# Side-chain recognition at the helical face of a DUF86 domain

A tyrosine projects from a helix of the target, a DUF86 domain-containing protein, with leucine and valine close by and charged residues around them. This surface is the site for a helical minibinder of 63 residues.

Target sequence: MGGISLEYDKEKIMKRVSEAENALQNLRELSSFSEEDFLKNKHYISSAKYNLLVAIEACIDIAYHLISKNRMRLPQDYADTFRVLVENGIISEHLGKRLMLMVRFRNRLVHIYWEINDKKIYHYLKDDVRDVEEFLNKIRETLRE

Starting binder: MSDRLFSLVAELPLEEQKEKFREYVRLARAGELSEEEAEAYFSYFWPRIKQNPEMRELFFELF

Backbone model:
């Protein structure tokens, strides 16, 4: 995978990577609480929603940056950004599909204004952490960062 | 639509940002925003929530 040569602005990419890594750390801490403790604490729930958004928005920003700098196919929507990365061999089809599902979750948060069941938020923490972590690893590997 | 979204292109004073953010949440919860409007409000407020502790506190208060 490291044979792909991509143009990118290192400062912009690493800023987004750093934001995502900080969010992942917070999400790991939140997932370590029991479901009971998580659901009783409004700060935990709000923090989970915030950090999930930070993480997925950072991934989308990284994808858009690479697409723009390398004149790849223009995405039709946020989910399509990850399909474009799959088409260009940057991430696997499996990871791309999971990140596209994460964008659907992000859209529910943004467009339905946080009317997602709090138990669902708690259960998504682990899956989203894994997928974002895998994405960041692929980006660092591909960009040799 | 255009009238209420028009103000989101400029940097607003902090107290006005807070007022507009509360209004956005109210409209969203009332089902009065299209997906396009919701995305425009989010695009304006999200960077400010990440960068400004007072806006982030308001986010935590409302969500």

All structures and binding outcomes described here come from computer prediction, not from measurement.

At the start, the binder's third and fourth helices gather around that tyrosine, the target's Tyr50. The third helix also runs past the target's Leu53, Glu57 and Arg106 to His111. Each mutant is made from the best design so far, called the baseline, and compared with it.

## 1. Ala38Trp and Glu39Asp

Both positions lie in the binder's third helix. Ala38 rests against the target's His111, while Glu39 hydrogen-bonds to the target's Tyr78 and His111 and forms a salt bridge with Arg106.

The mutant scores far below the baseline, with no reliable placement on the target. Tryptophan may crowd His111, or the shorter aspartate may fall short of its partners. The two effects cannot be separated here.

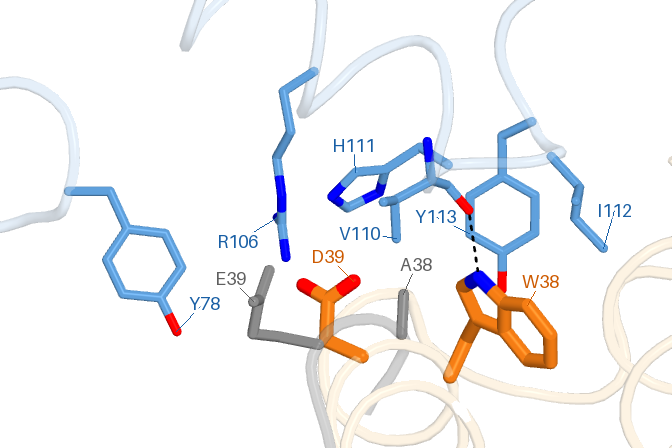
Ala38Trp and Glu39Asp near the target's Tyr78, Arg106 and His111, with old side chains in gray, new ones in orange and target residues in blue. The close-ups each come from a single predicted structure, whose polar contacts are dashed; the text counts only contacts that most of the models share.

## 2. Phe60Tyr

Phe60, in the binder's fourth helix, lies against the target's Ser46 and Tyr50. The substitution adds a hydroxyl to its ring.

The calculation strongly disfavors the change and yields no dependable complex. In this setting, the hydroxyl may lack room or a hydrogen-bonding partner.

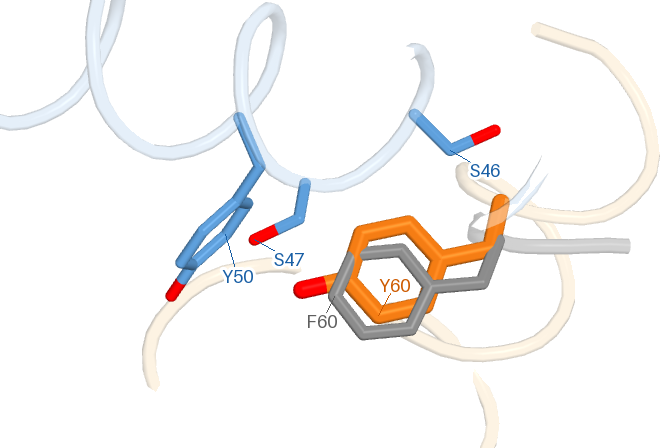
Phe60Tyr beside the target's Ser46, Ser47 and Tyr50.

## 3. Tyr24Leu and Lys50Gln

The binder's Tyr24, in the second helix, only grazes the target's Val110. Its Lys50, in the third, pairs with the target's Glu19 and leans on Tyr50, although it also lies near the like-charged Arg16.

The modelled interface deteriorates sharply, leaving the binder's position uncertain. A neutral glutamine cannot keep the salt bridge, but losing the ring at position 24 could matter as much.

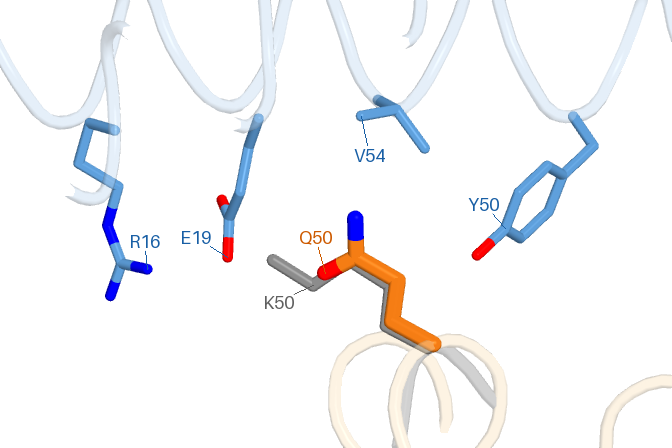
Lys50Gln, overlaid on the baseline pose, with the target's Arg16, Glu19 and Tyr50.

## 4. Glu39Ser and Phe63Tyr

The binder's Glu39 supplies the salt bridge to the target's Arg106. Phe63, at the binder's C-terminus, touches the target's Trp114 and makes a backbone hydrogen bond to Ser46.

This pair scores far below the baseline, and no credible pose emerges. Serine lacks the charge and reach of glutamate, though the terminal tyrosine may share the blame.

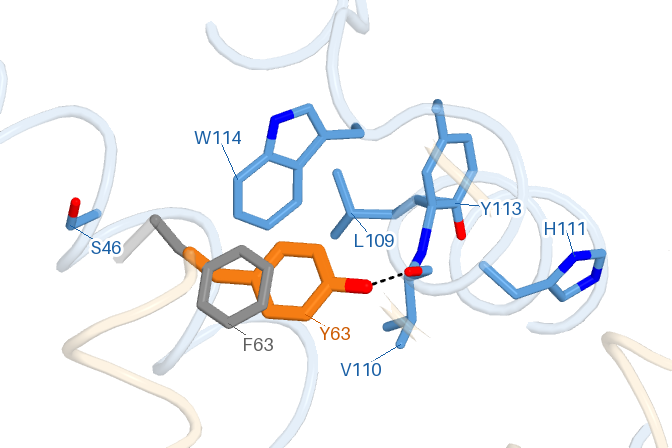
Phe63Tyr with the target's Ser46, Tyr113 and Trp114.

## 5. Trp46Lys

Trp46, in the binder's third helix, covers the target's Tyr50, Leu53, Val54 and Glu57.

Lysine is heavily disfavored by the calculation, which cannot settle on a bound arrangement. Although it could in principle pair with Glu57, a flexible, charged chain is probably a poor cover for this largely nonpolar patch.

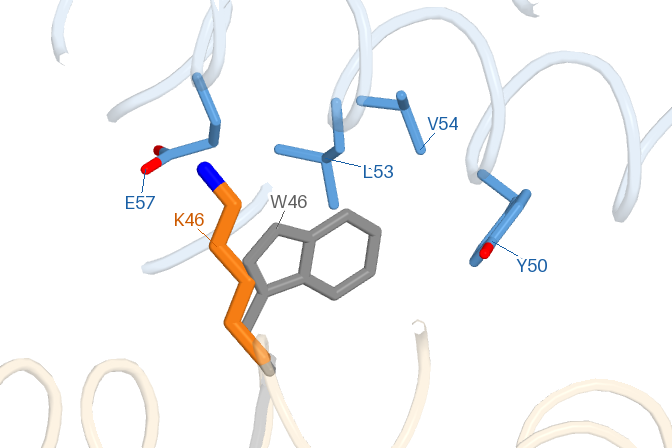
Trp46Lys, overlaid on the baseline pose, with the target's Tyr50, Leu53, Val54 and Glu57.

## 6. Ser43Arg

Ser43, in the binder's third helix, has no persistent contact with the target.

The modelled interface improves, and this mutant becomes the baseline. Arg43 reaches the target's Glu57 to form a salt bridge, despite the nearby positive charge of Arg106. Elsewhere, the binder's Tyr24 gains a hydrogen bond to the backbone of the target's Val110, and the contacts of the C-terminal end shift. The benefit may come from this resettling as well as from the longer side chain.

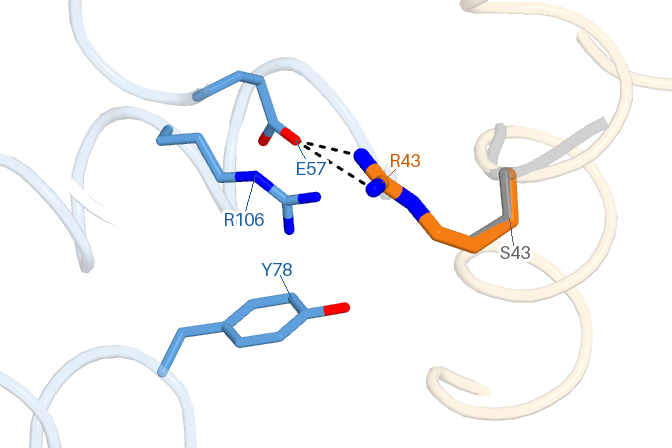
Ser43Arg with the target's Glu57, Tyr78 and Arg106.

## 7. Glu35Ala and Phe60Tyr

The binder's Glu35, early in the third helix, touches the target's His111 and hydrogen-bonds to Tyr113. Phe60 now lies along the target's Ser46, Ser47 and Tyr50.

The mutant falls far below the baseline and has no trustworthy pose. Alanine gives up a polar side chain, but Phe60Tyr has already been disfavored alone, so the cost of Glu35Ala remains unknown.

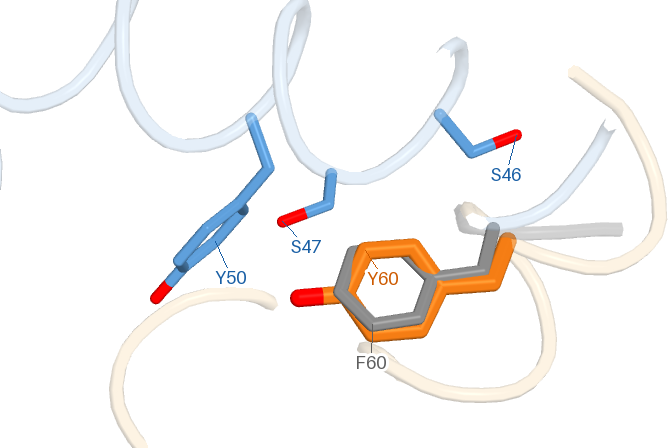
Phe60Tyr, overlaid on the baseline pose, with the target's Ser46, Ser47 and Tyr50.

## 8. Trp46Phe and Phe60Tyr

The binder's Trp46 and Phe60 both touch the target's Tyr50, from the third and fourth helices respectively. One ring becomes smaller and the other gains a hydroxyl.

Together they score above the baseline, and both are carried forward with Arg43. Phe46 touches the same target residues as the tryptophan did. Tyr60 adds a hydrogen bond to the target's Ser47 and a contact with His43. The binder's Arg43 loses its salt bridge to Glu57 and is now hydrogen-bonded to the target's Tyr78.

Tyr60 was disfavored in both mutants that retained Trp46, so the smaller ring may let the helices seat in a way that accommodates it. Trp46Phe is not tested alone, however, and the gain belongs to the pair.

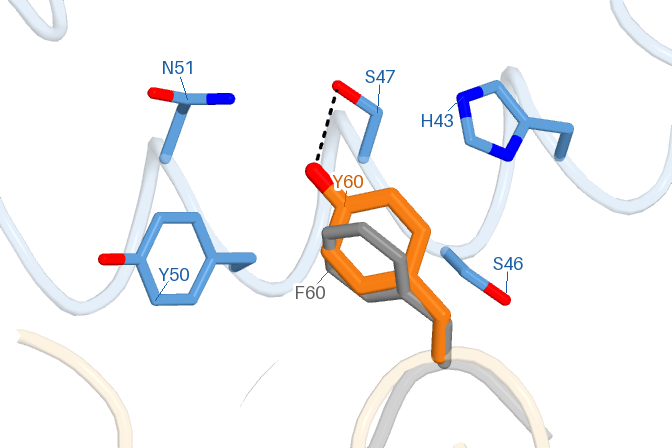
Phe60Tyr with the target's His43, Ser46, Ser47 and Tyr50.

## 9. Phe42Trp

Phe42, in the binder's third helix, sits among the target's Leu53, Glu57, Arg106 and Val110.

The mutant scores about level with the baseline, which is retained. Trp42 keeps the contacts with Leu53 and Val110 and hydrogen-bonds to Glu57, but no longer rests against Arg106. The new bond may simply offset the lost packing.

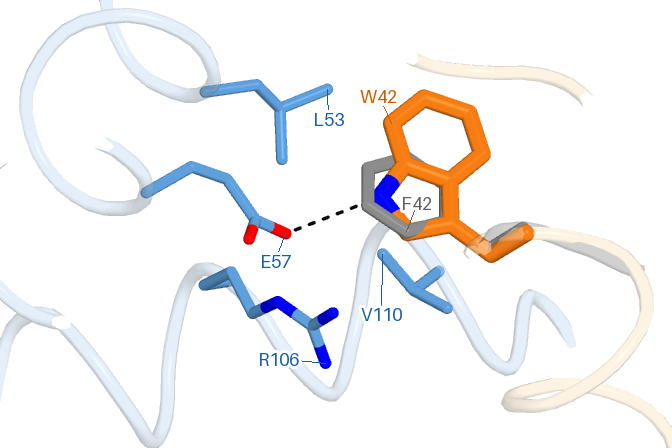
Phe42Trp among the target's Leu53, Glu57, Arg106 and Val110.

## 10. Glu11Asp and Phe42Trp

Here the same replacement of the binder's Phe42 is combined with a shortening of Glu11, a loop residue with no lasting target contact.

The calculation shows no real preference, and the baseline stands. Asp11 stays clear of the target and Trp42 again bonds to Glu57, while the binder's Phe46 loses contact with the target's Tyr50. The shorter loop residue appears to make little difference.

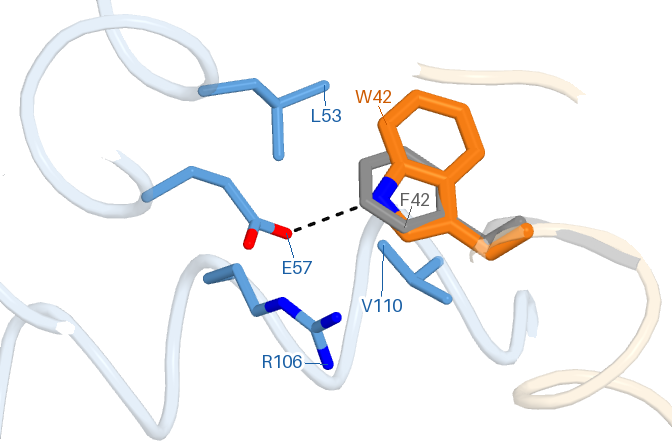
Phe42Trp, from the double mutant, with the target's Leu53, Glu57, Arg106 and Val110.

## 11. Phe63Tyr

In the current baseline, the binder's terminal Phe63 touches the target's Ile112 and makes a backbone hydrogen bond to Lys49.

The modelled interface deteriorates markedly. The binder adopts a different pose, with Tyr63 against the target's Asp61 and Tyr64 and its backbone bonded to His65. The hydroxyl may suit the original surroundings poorly, and the new contacts evidently do not compensate.

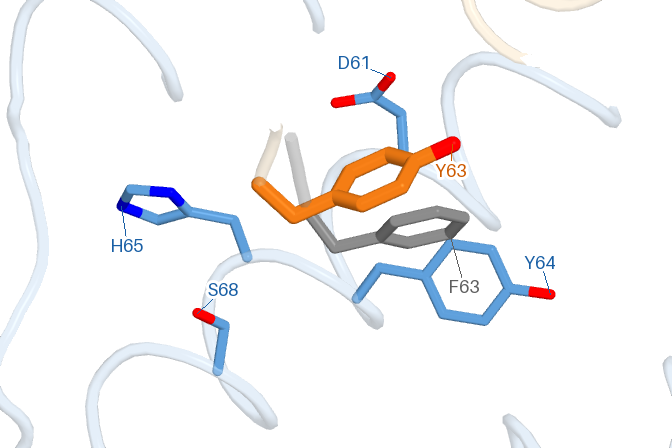
Phe63Tyr, with the two binders superposed, near the target's Asp61, Tyr64 and His65.

## 12. Gln17Val

Gln17 lies in the binder's second helix and makes no regular contact with the target.

The prediction is essentially unchanged, so the baseline is kept. Val17 is also away from the interface, which probably explains the tolerance. The binder's Tyr24 loses its contact with the target's Ile112 at no apparent cost.

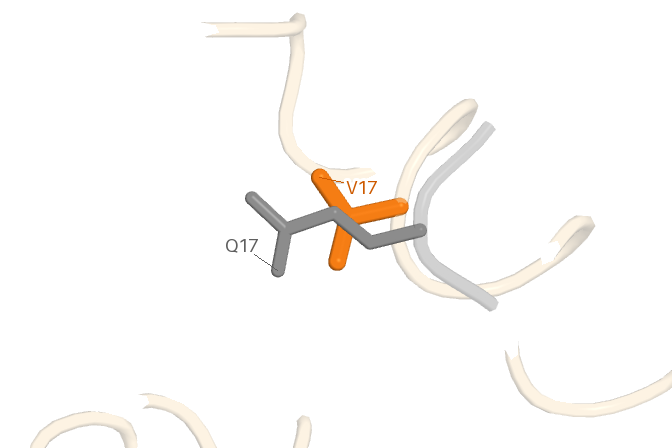
Gln17Val, with no target residue near enough to be drawn.

## 13. Arg43Lys and Arg56Tyr

The binder's Arg43 hydrogen-bonds to the target's Tyr78, and Arg56, in the fourth helix, lies against the target's Tyr50.

The combination is strongly disfavored by the calculation. Yet Lys43 keeps the bond to Tyr78 and gains a salt bridge with Glu57, and Tyr56 still touches Tyr50. On the other hand, Lys43 approaches the like-charged Arg106, and the binder's Lys50 loses its pairing with the target's Glu19. These changes may contribute, but neither substitution can be singled out.

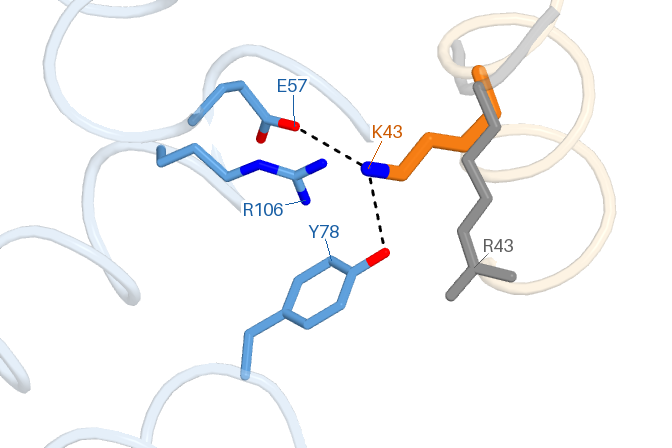
Arg43Lys with the target's Glu57, Tyr78 and Arg106.

## 14. Tyr24Gly and Lys50Leu

The binder's Tyr24 hydrogen-bonds to the backbone of the target's Val110 and touches Ile112. Its Lys50 pairs with the target's Glu19 and lies across Tyr50 and Val54.

The mutant scores far below the baseline, without a well-defined complex. Glycine removes the ring and may loosen the helix, while leucine cannot form a salt bridge. As in mutant 3, the two positions change together, so either could be responsible.

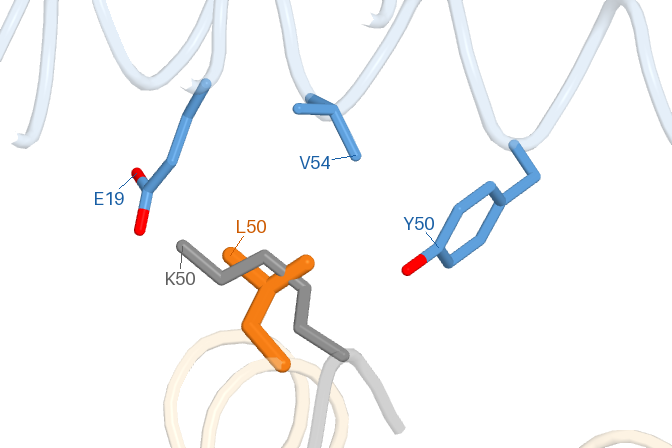
Lys50Leu with the target's Glu19, Tyr50 and Val54.

## 15. Arg56Met

This time the binder's Arg56, which flanks the target's Tyr50, is replaced alone.

Methionine scores below the baseline. It still touches Tyr50, but the binder's Tyr60 no longer does. Arginine's flat, charged end may suit the aromatic ring better or help to position the fourth helix.

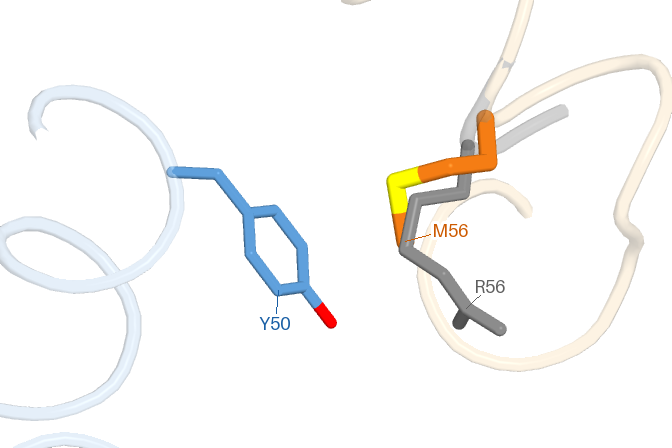
Arg56Met beside the target's Tyr50.

## 16. Phe46Met

The binder's Phe46 spans the target's Tyr50, Leu53, Val54 and Glu57.

With methionine, the modelled interface deteriorates greatly. Met46 reaches only Tyr50 and Val54, and the binder's Tyr60 loses its hydrogen bond to the target's Ser47. Hydrophobicity alone seems insufficient here, where a broad ring covers more of the patch.

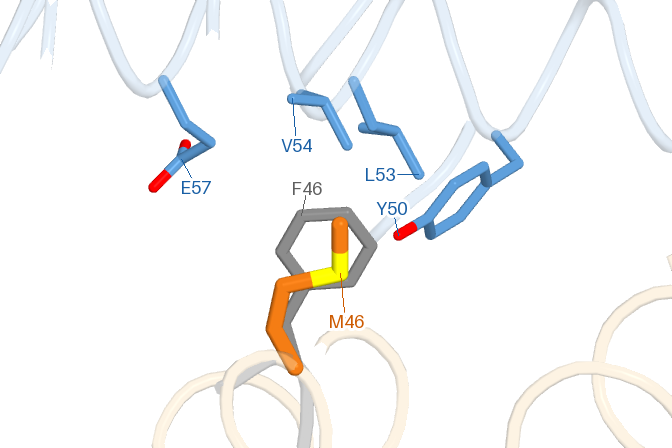
Phe46Met with the target's Tyr50, Leu53, Val54 and Glu57.

## 17. Arg29Ile

Arg29, in the binder's second helix, just brushes the target's Ile112.

The calculation disfavors isoleucine by a wide margin and finds no convincing pose. So slight a contact does not explain the result, and an effect on the binder's own fold is only a possibility.

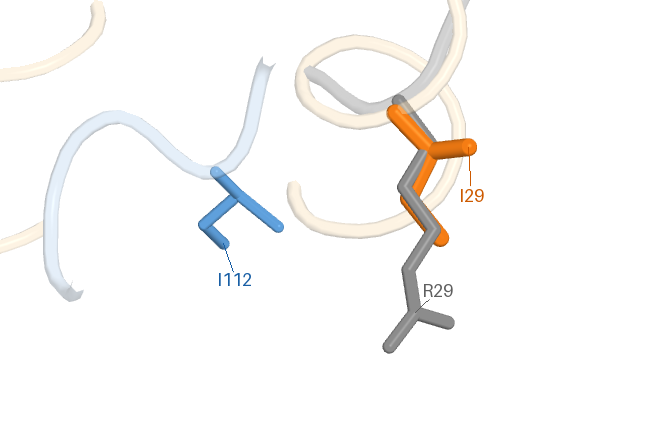
Arg29Ile, overlaid on the baseline pose, near the target's Ile112.

## 18. Phe42Tyr

This substitution adds a hydroxyl to the binder's Phe42, between the target's Leu53, Glu57, Arg106 and Val110.

The mutant scores below the baseline. Tyr42 hydrogen-bonds to Glu57 but leaves Leu53, and the binder's Tyr24 and Ala28 both lose contact with the target's Ile112. Tryptophan made a similar bond without penalty while keeping Leu53, which suggests that the lost packing is the problem.

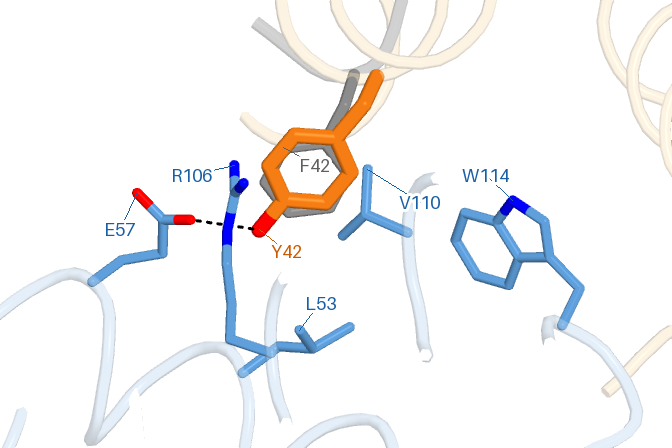
Phe42Tyr among the target's Leu53, Glu57, Arg106 and Val110.

## 19. Phe46Ile and Tyr60Arg

The binder's Phe46 covers the patch beside the target's Tyr50, while Tyr60 runs along the target's His43, Ser46, Ser47 and Tyr50.

The modelled interface deteriorates severely, and the binder has no secure placement. Both rings are gone, replaced by a short branched chain and a long charged one. The result fits a preference for an aromatic residue at 46, although Arg60 could also account for it.

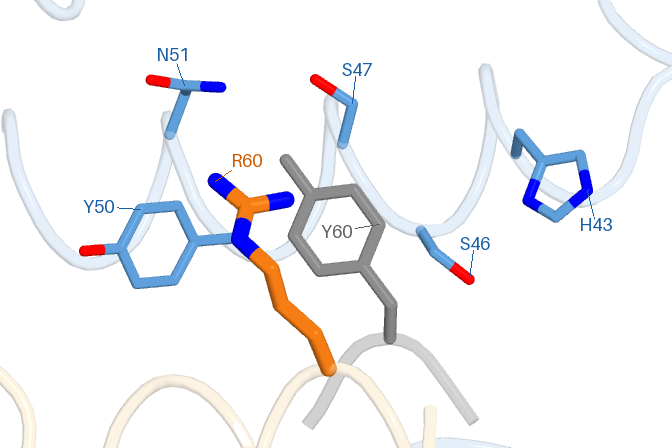
Tyr60Arg with the target's His43, Ser46, Ser47 and Tyr50.

## What the target wants from a binder

The best design is mutant 8, carrying Ser43Arg, Trp46Phe and Phe60Tyr. It scores far above the starting binder, and its interface is predicted with confidence.

Final binder: MSDRLFSLVAELPLEEQKEKFREYVRLARAGELSEEEAEAYFRYFFPRIKQNPEMRELFYELF

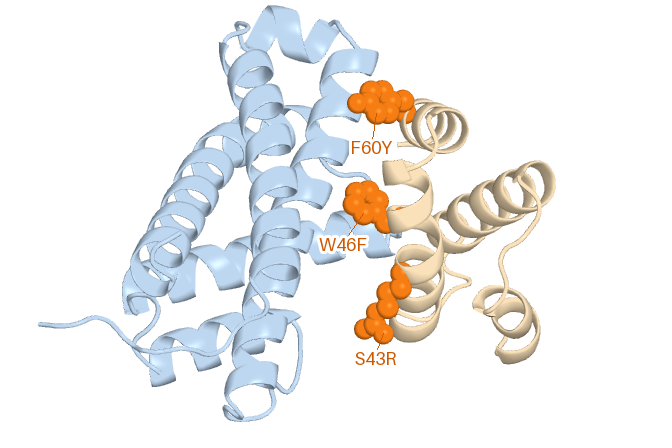
The final complex, with the target in pale blue, the binder in pale orange and the side chains that differ from the start as orange spheres.

The predictions favor an aromatic core at binder positions 42, 46 and 60. Position 42 takes phenylalanine or tryptophan against the target's Leu53 and Val110. Position 46 needs a ring over the target's Tyr50, Leu53 and Val54. Tyrosine at 60 bonds to the target's Ser47, but is favored only alongside Phe46.

Around this core, the calculation prefers long polar side chains on the binder: arginine at 43 near the target's Tyr78, and arginine at 56 against Tyr50. The binder's Glu39 and Lys50, paired with the target's Arg106 and Glu19, also look worth keeping, as does its Tyr24, although none of these is tested alone.

The predictions argue against lysine or methionine at binder position 46, tyrosine at 42 or 63, methionine at 56 and isoleucine at 29. They give little reward for a new hydrogen bond that comes at the expense of existing packing.